Q: The target is the X-Tfes XVIPCD domain-containing protein from Xanthomonadaceae.

Target sequence: MAVHPQPHDPLHQQAEDAIRRLEQGLGREYDDNSARLAASSAYLAKENGLSRIDHVVLSENTKSVRQGENVFVVEGALNDPAHKMAHMKTSDAIAQPVEQSLAQLQALGETRRQQQSQQQEQQREQSIAPQHRMV

Starting minibinder: NKEVRRMIREIKKEIKDDPIALKLLKEVVKGMKNYSPELKKRLLRNLYDALILGGVKEEDAEIFVDYVKKNQ

Computed backbone of the complex, before any changes:
């Protein structure tokens, strides 16, 4: 059974591009784990309020393991102290299938639009109705 | 606490070799009281994240960031 793809979220493409650069710098090929990482990174970025992904980096491991324990998504320059960043465990990022992460990304966008619409409607109702309570 | 001081010293030594974390620490120390509350929270969060990026354990990163907050 084929599932129709959802509209492509720009965060997902940006994560794929950043992870291709990451893998090139590490001398690795882009594989299934890279694709899982990209989808999870896009969700992580959206969950944490990033509007774009400029870099994806792995944490250093002080015990000479080159693969980092955490993956970071970054909006802005790496050397800008005001950049936006978020991270998650790399093992968690690659444990989830691409399709599940993309579904979560889409659901997050829908939930936030619904919350924004409800807040606007509540503000309009409060502006029209008196604010006095029984006290 | 002697063990907390030892940990702080070790993290300061690691920060010297981590240009992202070093720059963030300098910005936090330089302008913490002059920044908006939102910028302060973001810089402290970014310092925490930079420590994790550099391989510091989460527990130690929390202790270090708290130390920086208290000594601003």
């Amino acid at each position: 059974m084929a599932v129709h793809p959802q509209p492509h979220d720009p965060l997902h493409q940006q994560a794929e591009d950043a992870i291709r650069r990451l893998e090139q710098g590490l001398g690795r090929e882009y594989d299934d784990n890279s694709a899982r990482l990209a989808a999870s990174s896009a969700y992580l970025a959206k969950e944490n309020g990033l509007s774009r992904i400029d870099h994806v980096v792995l944490s250093e491991n002080t015990k000479s393991v080159r693969q980092g324990e955490n993956v970071f998504v970054v909006e802005g320059a790496l050397n800008d102290p005001a950049h936006k960043m978020a991270h998650m465990k790399t093992s968690d990022a690659i444990a989830q299938p691409v399709e599940q992460s993309l579904a979560q990304l889409q659901a997050l966008g829908e939930t936030r639009r619904q919350q924004q619409s409800q807040q606007q409607e509540q503000q309009r109702e409060q502006s029209i109705a008196p604010q006095h309570r029984m006290v | 606490n002697k063990e907390v001081r030892r940990m702080i010293r070790e993290i300061k030594k690691e920060i010297k070799d981590d240009p992202i974390a070093l720059k963030l620490l300098k910005e936090v120390v330089k302008g913490m009281k002059n920044y908006s509350p939102e910028l302060k929270k973001r810089l402290l969060r970014n310092l925490y994240d930079a420590l994790i990026l550099g391989g510091v354990k989460e527990e130690d990163a929390e202790i270090f960031v708290d130390y920086v907050k208290k000594n601003q």

A: Every structure and every effect on binding described here is computed rather than measured.

Q: The first round makes R45Y, N46T and E58G in the binder. R45 hydrogen-bonds to target N48, N46 to the backbone of target P81 and H83, and E58 forms a salt bridge with target K89. Would this variant outcompete the start?

A: No, plausibly it would lose, so the start remains the working design. No reliable pose emerges, perhaps because several polar links are disturbed together.

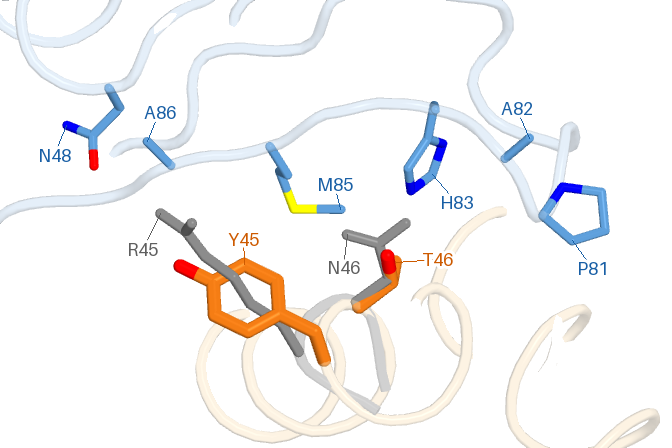
N46T and R45Y near target N48, P81 and H83, with old side chains gray, new ones orange and target residues blue. The close-ups each come from a single predicted structure, whose polar contacts are dashed; the text follows the consensus of the predictions, so the two can differ.

Q: E27 rests on target P81, I52 on target N70, F72 and H87, and G54 grazes target E60 and T62. Do E27F, I52M and G54N make the binder stickier?

A: No, it is predicted to be less sticky. Its placement is uncertain, and no single edit can be blamed.

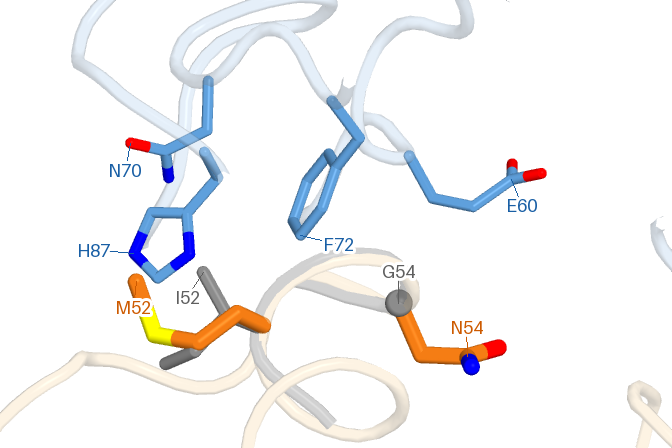
I52M and G54N beside target E60, N70, F72 and H87.

Q: R45 bonds to target N48, while D49 lies against target F72 and M85 and hydrogen-bonds to H87. Is binding preserved with R45Q and D49W?

A: No, predicted binding is reduced. The new contacts are unresolved, but tryptophan may be too bulky for position 49.

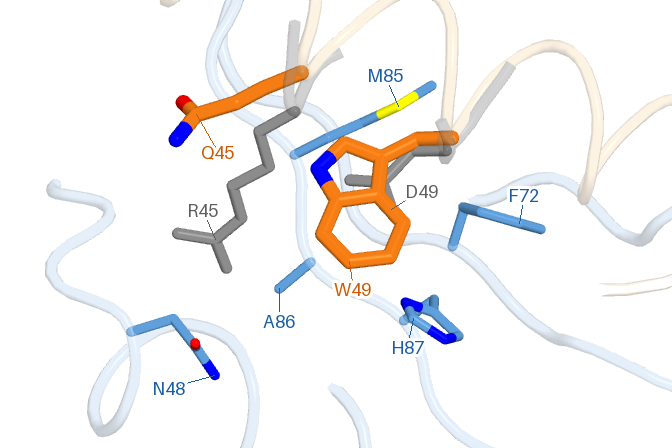
D49W and R45Q near target N48, F72, M85 and H87.

Q: L53 packs against target V57 and F72 and shares a backbone hydrogen bond with E60. Would L53G make the binder better, together with R45L and E58D at the links to target N48 and K89?

A: Probably not; it looks worse, with no dependable pose. Glycine removes a hydrophobic side chain and may also loosen the helix.

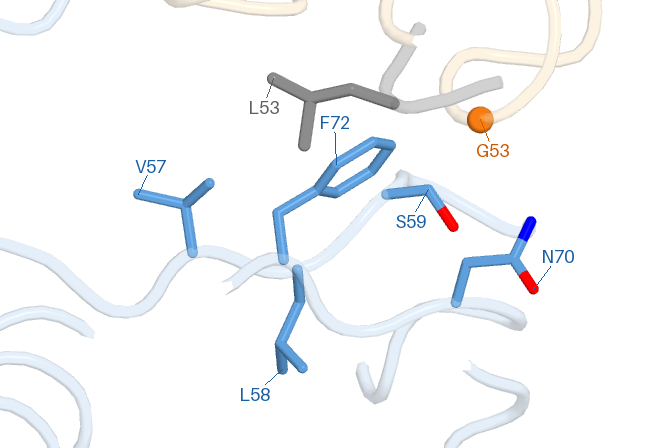
L53G beside target V57, N70 and F72.

Q: L43 touches target P81, N46 bonds to the target backbone there, and D49 bonds to target H87. Would a variant with L43A, N46M and D49T outcompete the working design?

A: No, it is expected to lose. Its pose is unsettled, though methionine cannot reproduce asparagine's hydrogen bonds, which may contribute.

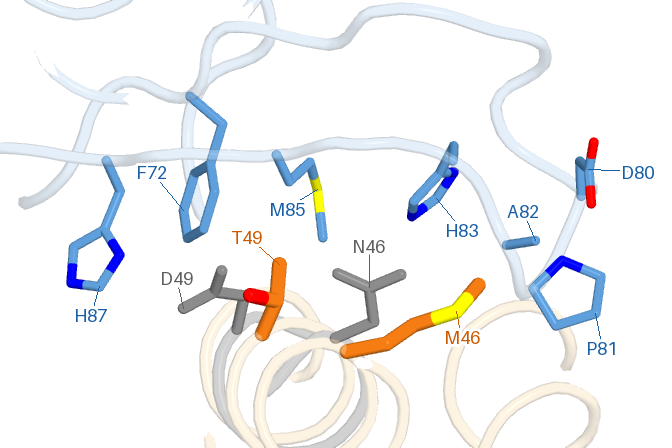
N46M and D49T laid onto the earlier pose, near target P81, H83 and H87.

Q: Does I52F alone, where isoleucine meets target N70, F72 and H87, make the binder stickier?

A: No, less sticky in the prediction. The variant cannot be placed confidently; a rigid ring may fit poorly among these target side chains.

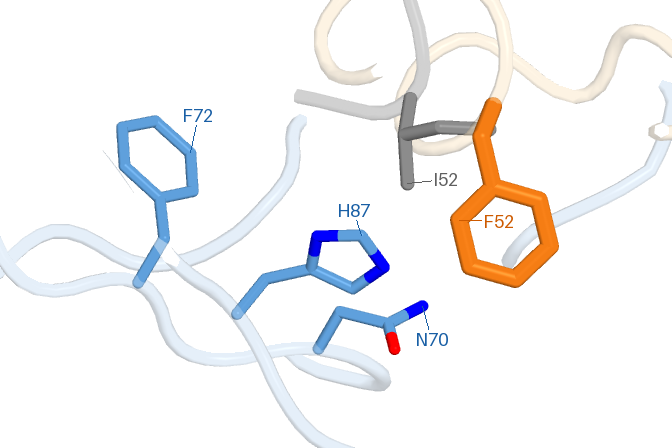
I52F beside target N70, F72 and H87.

Q: Is binding preserved with just D49F, replacing the aspartate that contacts target F72, M85 and H87?

A: No, computed binding falls, and no clear pose results. The edit gives up a hydrogen-bonding group for a ring whose shape may not suit the site.

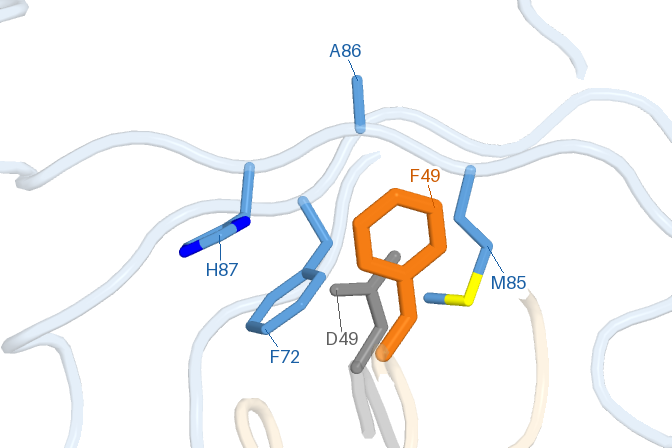
D49F among target F72, M85 and H87.

Q: L39 just brushes target A82, and E58 pairs with target K89. Would L39F and E58T make the binder better?

A: Probably not; it looks unchanged, so the start is still the working design. F39 only brushes A82 too, and T58 has no lasting contact, suggesting the salt bridge is dispensable.

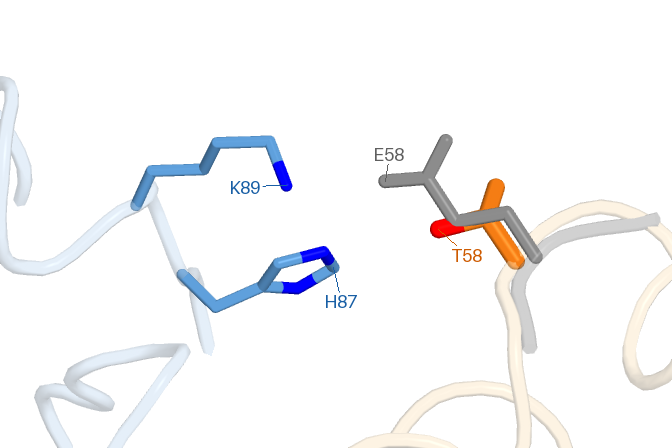
E58T near target H87 and K89.

Q: L24, on the binder's second helix, sits against target P81. Would the L24V variant outcompete the working design?

A: Yes, plausibly it would, and it becomes the working design. V24 still meets P81, and binder R42 now packs against target K84. The shorter side chain may let the binder settle more snugly.

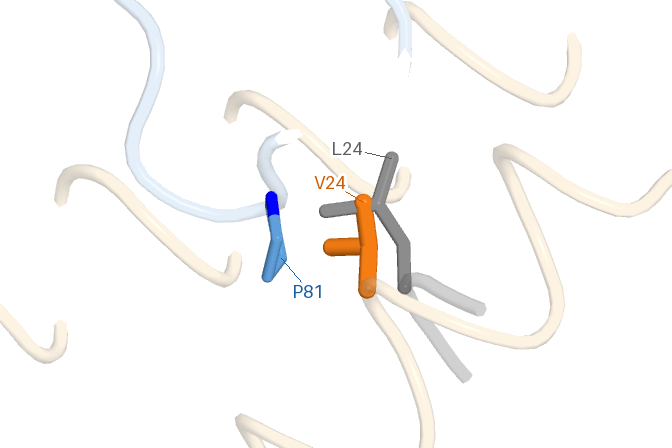
L24V beside target P81.

Q: M7 has no stable target contact, D49 touches target F72, M85 and H87, and I52 now touches target N70 and F72. Do M7K, D49L and I52M make the binder stickier?

A: Yes, it is predicted to be stickier, and all three carry forward. L49 packs against F72, M85 and H87, and M52 against F72 and H87. Binder R45 gains a hydrogen bond to target M85's backbone, while E58 loses its salt bridge. Nonpolar side chains without rings may suit this patch, though no edit is isolated.

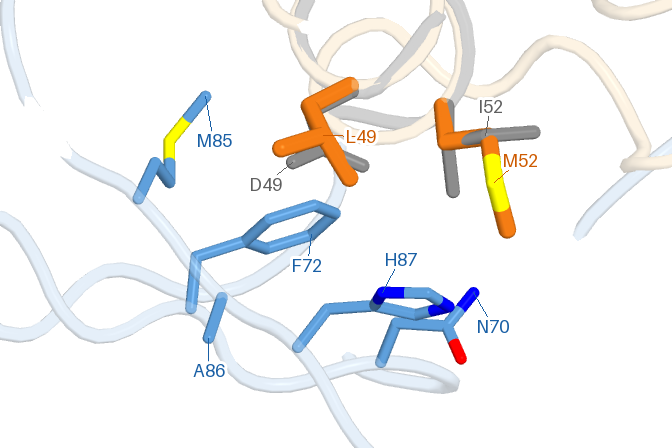
D49L and I52M near target N70, F72, M85 and H87.

Q: I20 scarcely reaches target L78, and V56 grazes target V65. Is binding preserved with I20L and V56H?

A: Preserved and improved, by prediction, so both are kept. L20 lies against target N79 and H83, H56 still only grazes V65, and binder M52 leaves target H87. Leucine's new packing seems the likelier cause, but the edits come together.

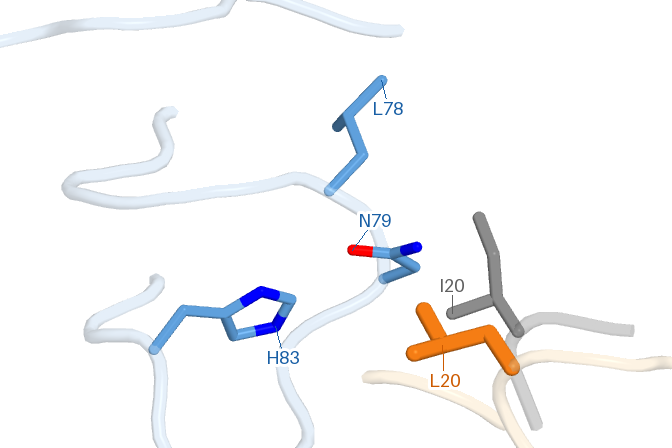
I20L near target L78, N79 and H83.

Q: With L20 on target N79 and H83, and M52 on target F72, would L20V and M52V make the binder better?

A: Probably not; it looks worse. V52 keeps F72 and binder E58 gains a hydrogen bond to target H87, but V20 merely skims target L78. Valine may lack the reach of leucine at position 20.

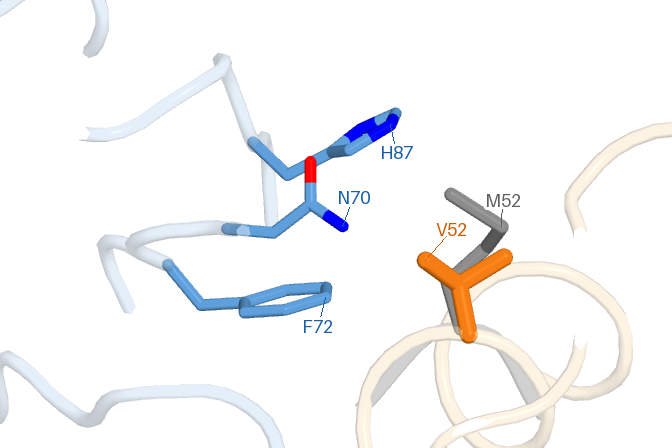
M52V beside target N70, F72 and H87.

Q: L43 contacts target P81 and A82, L53 contacts target V57, F72 and E60, and G55's backbone bonds to target T62. Would a variant with L43F, L53Q and G55A outcompete the working design?

A: No, plausibly it would lose by a wide margin. The pose shifts: F43 keeps its partners, Q53 hydrogen-bonds to target N70, and A55 meets target F72 and M85. Other contacts form, but binder L20 and K23 let go of target N79. Putting polar glutamine on a hydrophobic patch may encourage the move.

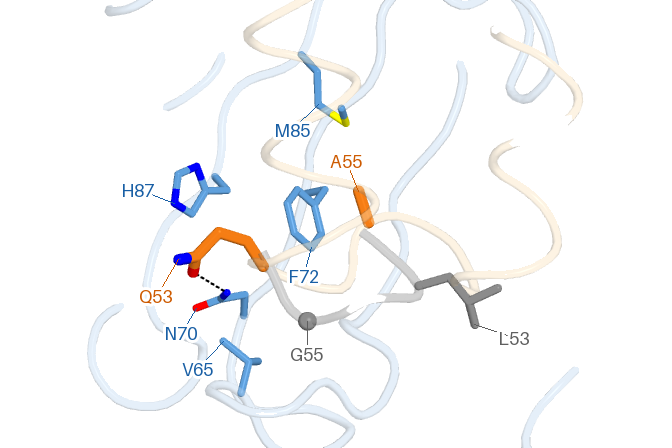
L53Q and G55A near target N70, F72 and M85, with the old binder laid onto the new pose.

Q: M52 rests on target F72, and H56 skims target V65. Do M52W and H56W make the binder stickier?

A: No, it is modelled as far less sticky. There is no trustworthy pose, but, as with I52F, a ring at position 52 may crowd the site.

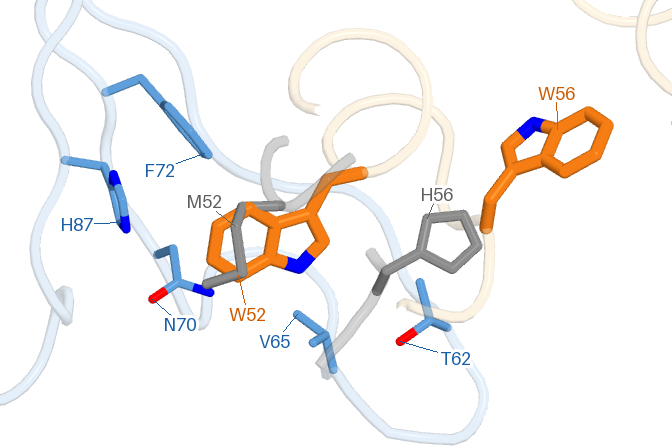
M52W and H56W near target T62, V65 and F72.

Q: P37 makes no consistent target contact, and R45 bonds to target M85's backbone. Is binding preserved with P37I and R45K?

A: Predicted binding is preserved and improved, and both join the working design. I37 has no steady partner and K45 only brushes target N48 and M85, so contacts do not explain the gain. Replacing proline might help the third helix.

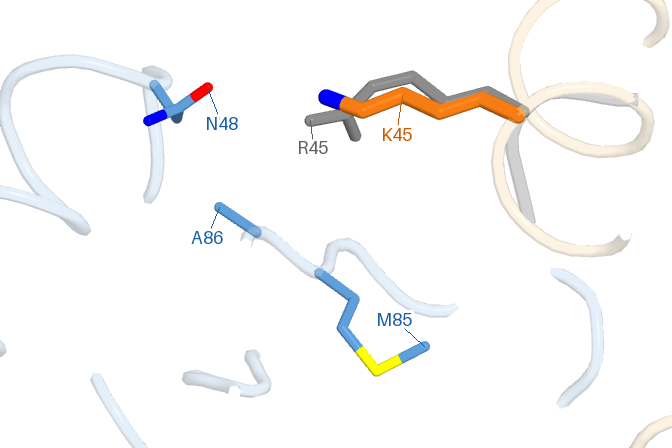
R45K near target N48, M85 and A86.

Q: L20 meets target N79 and H83, K23 bonds to target N79's backbone and touches P81, and R42 lies on target A82 and the like-charged K84. Would L20V, K23F and R42I make the binder better?

A: Probably not; it looks far worse, and its placement is unclear. Disturbing several contacts may outweigh any relief of charge repulsion.

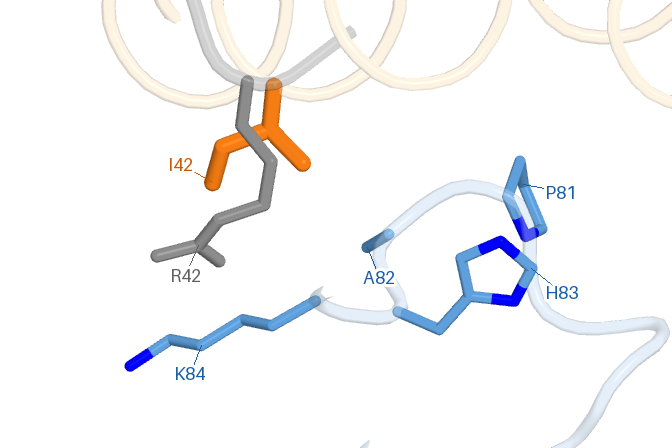
R42I near target A82, H83 and K84.

Q: E27 rests on target P81, L39 grazes target A82, and G55 now just skims target E60 and T62. Would a variant with E27W, L39Y and G55S outcompete the working design?

A: No, it is expected to lose heavily. In a shifted pose, W27 has no stable contact, Y39 packs against A82, and S55 meets target F72 and M85. Binder L20 and K23 again lose target N79. The resemblance to the G55A round suggests this loop needs glycine's flexibility, though neither round isolates it.

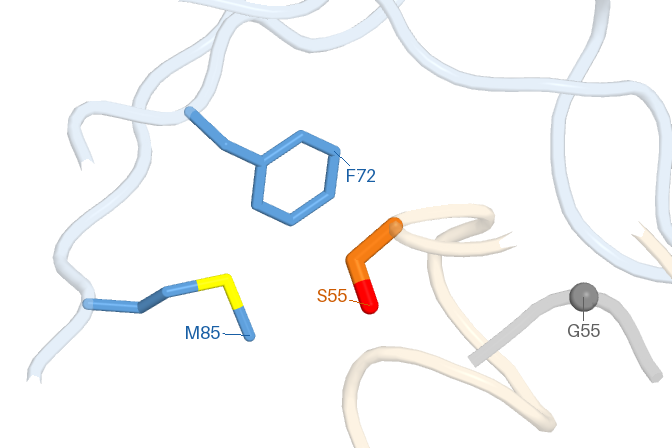
G55S near target F72 and M85, with the old binder laid onto the new pose.

Q: Which design is best overall?

A: The one carrying M7K, I20L, L24V, P37I, R45K, D49L, I52M and V56H. It is predicted to bind far better than the start, with a confidently modelled interface.

Final sequence: NKEVRRKIREIKKEIKDDPLALKVLKEVVKGMKNYSIELKKRLLKNLYLALMLGGHKEEDAEIFVDYVKKNQ

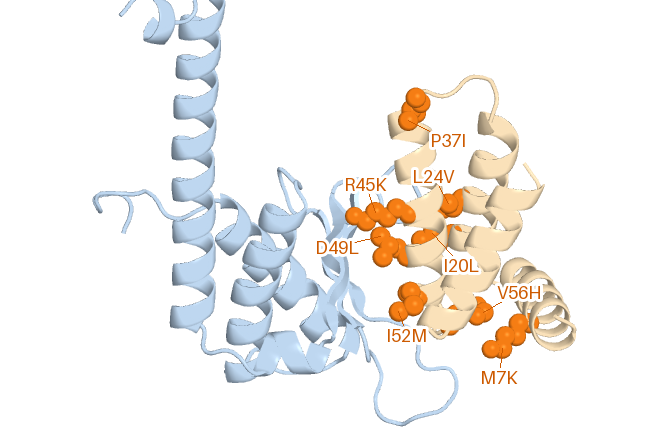
The final complex, with the target pale blue, the binder pale orange and side chains that differ from the start as orange spheres.

Q: What does this target want from a binder?

A: The predictions favor covering two patches. Along target N79 to K84, they favor aliphatic packing from binder L20, V24 and L43, supported by E27 and R42, with K23 and N46 hydrogen-bonding to the target backbone. Across target V57, F72, M85 and H87, they favor medium-sized nonpolar side chains at binder L49, M52 and L53, plus L53's backbone bond to target E60. The salt bridge to target K89 appears optional.

They disfavor aromatic rings at binder positions 49 and 52. Less certainly, since those edits come in combinations, they also disfavor shortening L20 or replacing N46, L53 or G55.